The target is a capsid protein from Riboviria, possibly a single domain of it.

Target sequence: MAKTKTKNKSNNSNNNTNKQKPKRGQNVVVRAPTSQSVRRTTQNSGERQTILLFDVKKGLNNYDLVPAKIPWLKGIAPSYQRWKLNNVRIWYEPRVSTATNGTVAMAVQRDFQDGTPTSRESLVLSGGAVRAAVWDQCSLGVQSGPLREYCSLSSFNGLSPTDKNDRALGRVFCWADVDSDMTAGYVYMSYSPEFQGPVDPATQAEG

Starting minibinder sequence: SPLIEKMRALFREAKAARFADFPEIHRRGQELGQQAVDEGLSKPDNRELQRVYNRGVRAMFAARRQ

Backbone model:
Amino acid sequence: MAKTKTKNKSNNSNNNTNKQKPKRGQNVVVRAPTSQSVRRTTQNSGERQTILLFDVKKGLNNYDLVPAKIPWLKGIAPSYQRWKLNNVRIWYEPRVSTATNGTVAMAVQRDFQDGTPTSRESLVLSGGAVRAAVWDQCSLGVQSGPLREYCSLSSFNGLSPTDKNDRALGRVFCWADVDSDMTAGYVYMSYSPEFQGPVDPATQAEG
Amino acid sequence: SPLIEKMRALFREAKAARFADFPEIHRRGQELGQQAVDEGLSKPDNRELQRVYNRGVRAMFAARRQ
């Protein structure tokens, strides 16, 4: 604090004018050839993204967390053998006022063998489920787990549940228990993507 | 690429966005992202499109944190 990086940074900026060390300005410099080397294996892996997953309608809403479905990952993920999503947070954002009756429940199913929830009650019993009044926010975090193999959406849809577990982060479920068939709110996800193992373009089209 | 400029234009108009407008702005940005995939934009152009989207979304949420 007295040695604050702010003060040291401005002085270090003056001291660093004759050296092109890319440290900001500390251990960052140790990343010398870093951006090029790292870009080949983890392109855009550190940049956090926020996307809209789906509109929440009455009853069950769901989304498979696979890079082949995620708009910003569709174009880049086929270029890599493996992927994962880091620091994942998923949240429900209401569109309705406090006068609206109803509830939402949300969970992320990690095991495709568990099947699709057939009721709000079975969803709420899921590990890590969250719930709120339909006019209120709720959120949950999802642990990334290991790097997973990329596959195309058509290949994914043909996999057994066990094999799907190695190709998807999971399934997002949101159950809106509301009286009218309308958009109750929205589910967003934020995450930092990570990719590994560039693929020869000819082989990545096989998916 | 025209898609990149459309994305920039989206987030220029989004500067006055209210919280209620955020879902539609996200949807329009993601639709442009889908169009980029459908049109086979080069990987560098897809990266730039994505950077414009992420920067715009960050700016929207930063304004809301105030």
């Amino acid at each position: 604090m007295a040695k604050t990086k702010t003060k040291n940074k401005s002085n270090n900026s003056n001291n660093n004018t004759n050296k092109q060390k890319p440290k900001r300005g500390q251990n960052v410099v140790v990343r010398a050839p870093t951006s090029q080397s790292v870009r080949r294996t983890t392109q855009n892996s550190g940049e956090r993204q926020t996307i809209l997953l789906f509109d929440v309608k009455k009853g069950l809403n769901n989304y498979d967390l696979v890079p082949a479905k995620i708009p910003w990952l569709k174009g880049i993920a086929p270029s890599y053998q493996r992927w994962k999503l880091n620091n994942v947070r998923i949240w429900y954002e209401p569109r309705v006022s406090t006068a609206t009756n109803g509830t939402v429940a949300m969970a992320v199913q990690r095991d495709f063998q568990d099947g699709t929830p057939t009721s709000r009650e079975s969803l709420v019993l899921s590990g890590g489920a969250v719930r709120a009044a339909v006019w209120d926010q709720c959120s949950l975090g999802v642990q990334s787990g290991p790097l997973r193999e990329y596959c195309s959406l058509s290949s994914f849809n043909g996999l057994s549940p066990t094999d799907k577990n190695d190709r998807a982060l999971g399934r997002v479920f949101c159950w809106a228990d509301v009286d009218s068939d309308m958009t109750a709110g929205y589910v967003y996800m934020s995450y930092s993507p990570e990719f590994q193992g560039p693929v020869d373009p000819a082989t990545q089209a096989e998916g | 690429s025209p898609l990149i400029e459309k994305m920039r234009a989206l987030f220029r108009e989004a500067k006055a966005a209210r919280f209620a407008d955020f879902p539609e702005i996200h949807r329009r940005g993601q639709e442009l992202g889908q169009q980029a995939v459908d049109e086979g934009l080069s990987k560098p152009d897809n990266r730039e499109l994505q950077r414009v989207y992420n920067r715009g979304v960050r700016a929207m949420f930063a304004a809301r944190r105030q």

All structures and binding changes here are computational predictions, with no confirmation by measurement.

## Variant 1: F19R

Binder F19 sits in a loop and rests against target E93. With arginine there, predicted binding is stronger. R19 forms a salt bridge with E93, so a positive charge probably suits this acidic neighbour better than an aromatic ring does. This variant becomes the baseline.

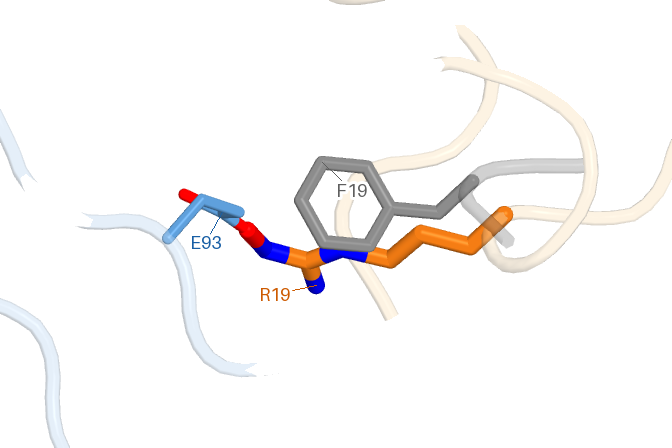
F19R beside target E93, with the old side chain in gray, the new one in orange and the target in blue. These views use one predicted model apiece and draw its polar contacts as dashes; the text follows the consensus of the predictions, so the two can differ.

## Variant 2: Q50F

On binder helix 3, Q50 hydrogen-bonds to target Q49 and lies against target W72. Predicted affinity decreases with phenylalanine, and Q50 stays. The ring touches both residues but cannot make the hydrogen bond. That loss, or the ring's rigid bulk, may outweigh a bond gained between binder N54 and target E47.

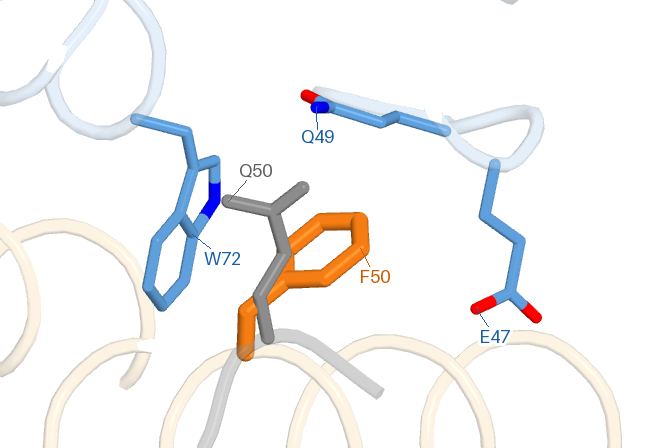
Q50F with target E47, Q49 and W72.

## Variant 3: Q50M

Methionine replaces the same glutamine beside target Q49 and W72. Predicted binding is about the same, so the baseline stands. M50 also lacks the hydrogen bond, but touches target Q49, W72 and I76. A flexible chain may compensate through packing in a way phenylalanine cannot.

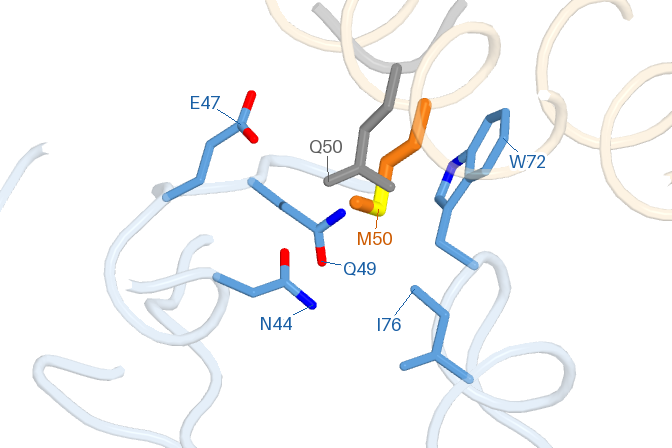
Q50M with target Q49, W72, I76 and nearby residues.

## Variant 4: N46F

N46, on binder helix 3, has no consistent contact with the target. Substituting phenylalanine brings a large increase in predicted affinity. F46 settles against W72, G75 and I76 on a target helix, probably burying nonpolar surface where the glycine leaves room for a ring. The baseline now carries F19R+N46F.

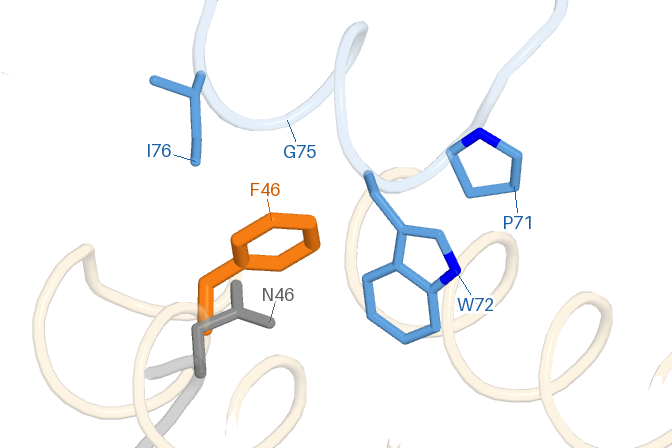
N46F with target P71, W72, G75 and I76.

## Variant 5: R19F+F22P+F61E

Binder R19 pairs with target E93, while F22 on helix 2 grazes target Y188 and F61 on helix 3 grazes target T50. Together, the substitutions make predicted binding stronger.

E61 hydrogen-bonds to T50, P22 remains marginal, and the restored F19 has no lasting contact. Binder R27 also gains packing against target L52. The new interactions may outweigh the lost salt bridge, but no single substitution can take the credit. The baseline becomes F22P+N46F+F61E.

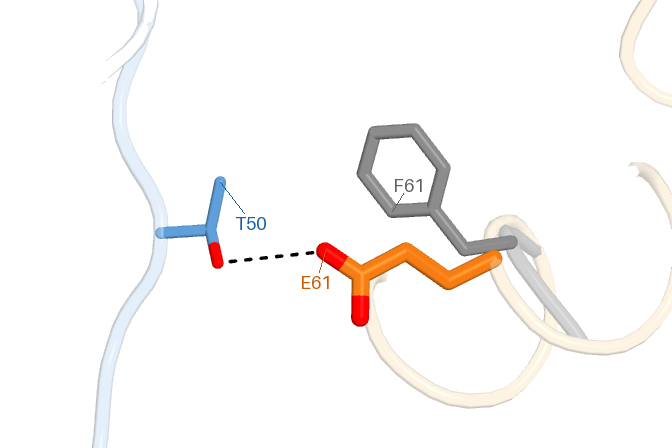
F61E with target T50.

## Variant 6: V37I

V37, on binder helix 2, contacts target P71 and K74. Isoleucine leaves predicted affinity essentially unchanged and is not kept. I37 touches target K74 and G75, and other contacts are both gained and lost, which suggests an even trade.

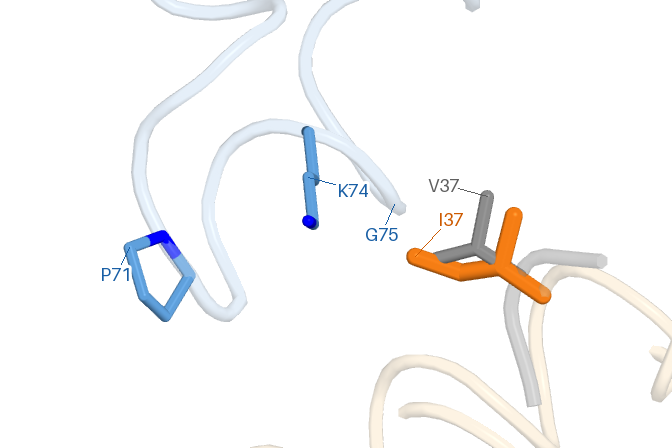
V37I with target P71, K74 and G75.

## Variant 7: F46L

Binder F46 covers target W72, G75 and I76. Predicted binding is weaker with leucine, so F46 stays. L46 only brushes G75. Hydrophobicity alone seems insufficient here, and the patch probably needs the reach and broad face of the ring.

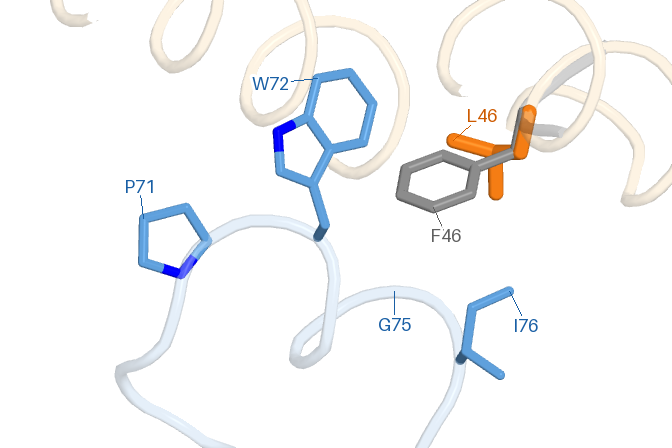
F46L with target P71, W72, G75 and I76.

## Variant 8: G29N+F46I+N54S

G29 on binder helix 2 lightly touches target W72, F46 covers the patch around it, and N54 on helix 3 contacts target E47 and hydrogen-bonds to target Q49. Predicted affinity decreases for the combination, and the baseline holds.

N29 remains marginal, I46 retains only target I76, and S54 hydrogen-bonds to E47 and the backbone of target R48. Reduced packing at position 46 would fit the F46L result, though this variant does not isolate it.

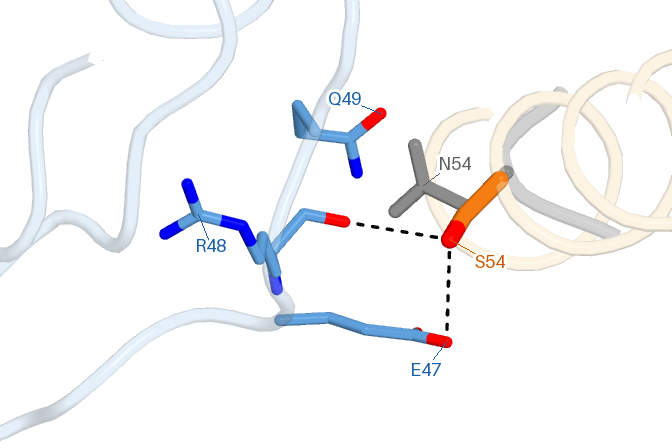
N54S with target E47, R48 and Q49.

## Variant 9: R64P

Near the end of binder helix 3, R64 forms a salt bridge with target E93. Proline makes no appreciable difference to predicted binding and is not adopted. P64 has no stable target contact. The bridge presumably contributes little, and a helix-breaking residue may be tolerable this close to the terminus.

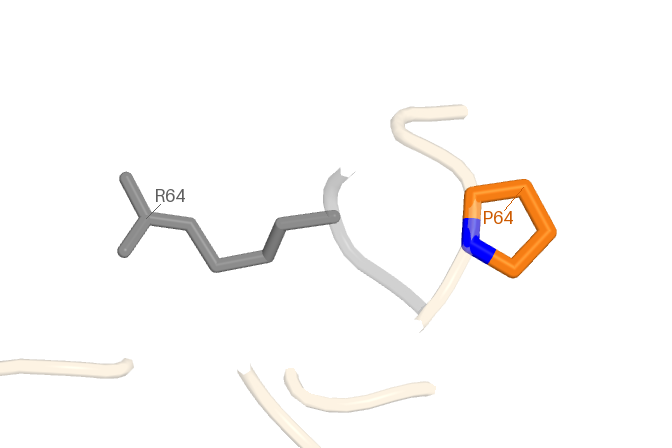
R64P, with the old binder overlaid on the new pose and no target residue near enough to draw.

## Variant 10: G33K

G33, on binder helix 2, is just within reach of target P71 and W72. With lysine, predicted binding is far weaker, and glycine stays. The complex cannot be modelled reliably, so there are no new contacts to interpret. One plausible explanation is that a long, charged side chain has no room where the helices approach each other.

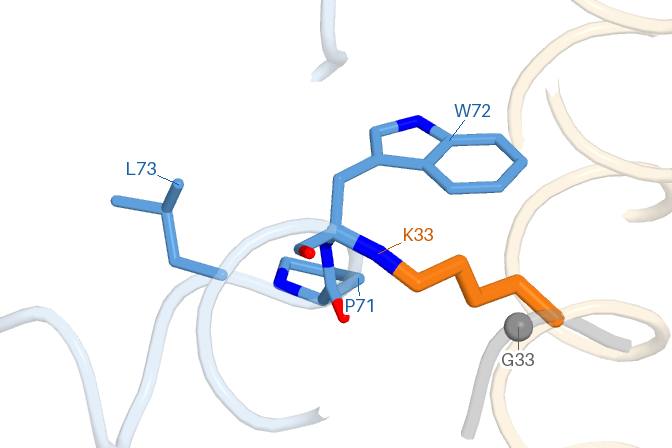
G33K with target P71, W72 and L73.

## Variant 11: R47M+L49F+N54D

On binder helix 3, R47 skims target N44, I76 and Y80, L49 rests on target W72, and N54 engages target E47 and Q49. The substitutions together decrease predicted affinity, and none is kept.

M47 grazes I76, F49 still contacts W72, and D54 puts a negative charge near E47. Binder Q50 also loses its hold on Q49. Charge repulsion and disrupted hydrogen bonding are plausible causes, but the individual effects cannot be separated.

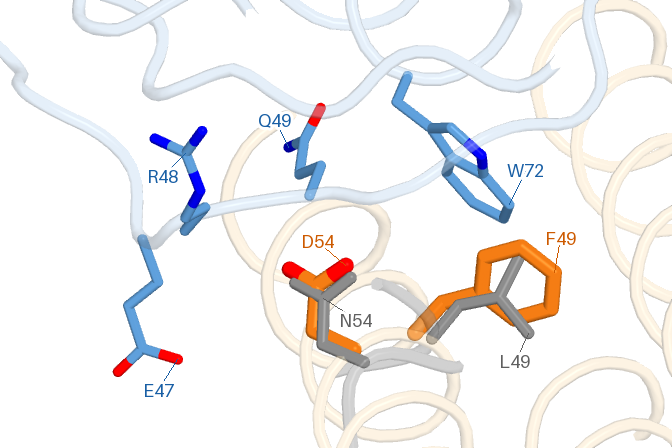
N54D and L49F with target E47, R48, Q49 and W72.

## Variant 12: G33A+V37I+F46N

Binder G33 lies near target P71 and W72, V37 contacts target P71 and K74, and F46 spans target W72, G75 and I76. Predicted binding is weaker with this set, leaving the baseline in place.

A33 meets W72 and I37 meets K74 and G75, but N46 makes no lasting contact. Losing the ring is the likeliest cause, since N46F alone helped greatly and V37I alone was neutral. The alanine's own effect is unknown.

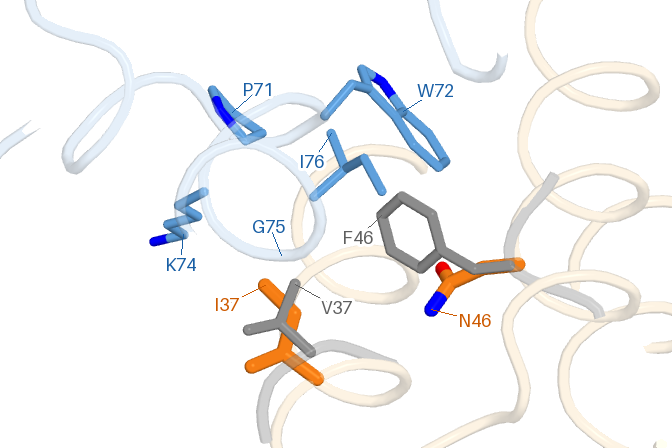
V37I and F46N with target P71, W72, K74, G75 and I76.

## Variant 13: H26N

H26, on binder helix 2, lies against the target strand residues T50, L52 and Y188. Predicted affinity holds roughly steady with asparagine, and H26 is retained. N26 touches this surface only lightly. Added packing of binder Q30 on L52 and binder V57 on T50 may compensate.

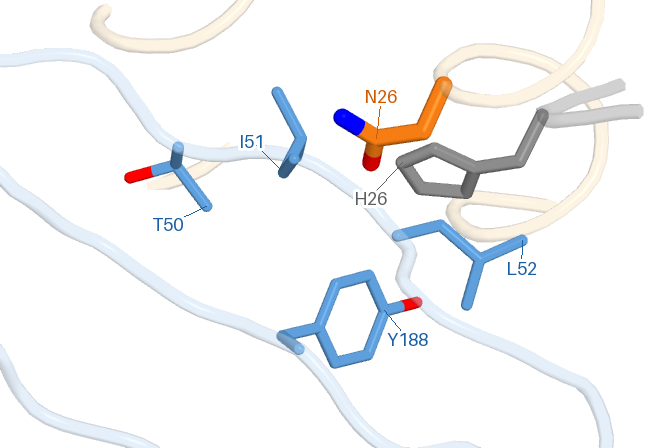
H26N with target T50, I51, L52 and Y188.

## Variant 14: Q50R

Binder Q50 contacts target Q49 and W72, hydrogen-bonding to the former. Arginine gives comparable predicted binding and is not carried forward. R50 keeps the packing without the bond. Like Q50M, this suggests that a flexible chain matters more here than the hydrogen bond does.

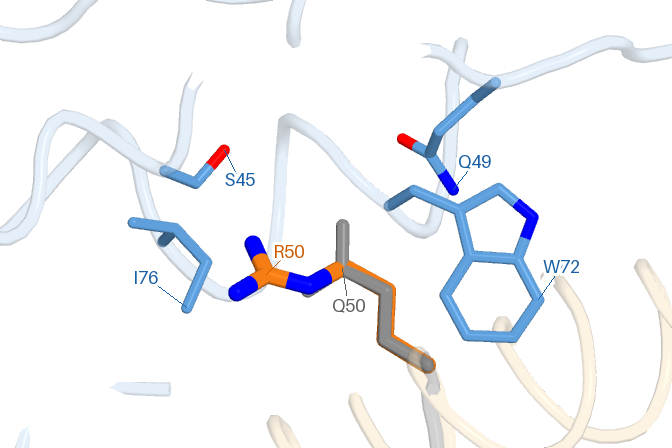
Q50R with target S45, Q49, W72 and I76.

## Variant 15: L49E

L49, on binder helix 3, leans on target W72. Predicted affinity decreases sharply with glutamate, so leucine stays. E49 still touches W72, and that contact alone does not explain the drop. The likely cost is stripping water from a carboxylate to hold it against a largely nonpolar ring.

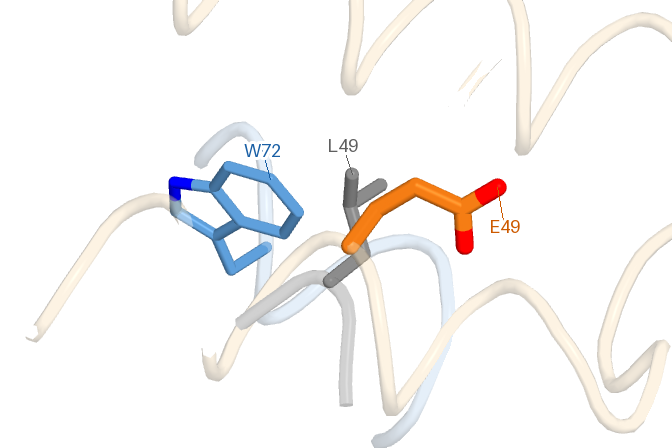
L49E with target W72.

## What the predictions favor

The best design is variant 5, which differs from the start by F22P+N46F+F61E. Its predicted binding is far stronger than the start's, and its interface is modelled with confidence.

Final sequence: SPLIEKMRALFREAKAARFADPPEIHRRGQELGQQAVDEGLSKPDFRELQRVYNRGVRAMEAARRQ

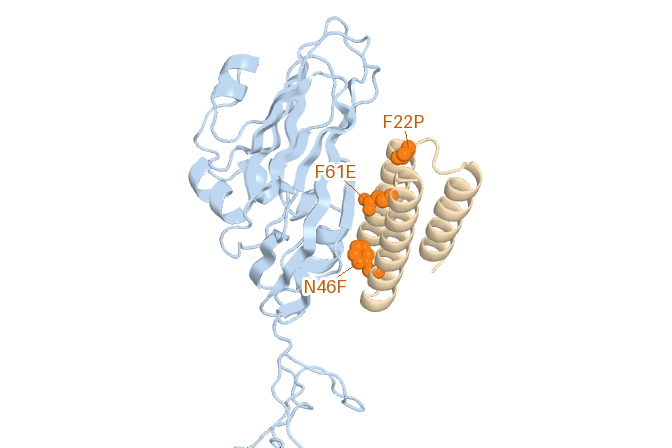
The final complex, with the target in pale blue, the binder in pale orange and side chains that differ from the start as orange spheres.

Above all, the predictions favor nonpolar coverage of target W72 and its neighbours. That means phenylalanine at binder position 46 and a hydrophobic residue such as leucine at 49, alongside M7 and Y53, which also contact W72 but were never varied. Position 33 appears best kept small, and position 50 accepts flexible glutamine, methionine or arginine.

Around that core, the favored design has polar partners for target E47 through T50: binder N54, R58 and E61, although E61 arrived with other substitutions, including F22P. Binder positions 26, 37 and 64 tolerate the replacements tried.

The predictions argue against a smaller residue at 46, lysine at 33, glutamate at 49 and phenylalanine at 50, and, more tentatively, against an acidic residue at 54 next to target E47.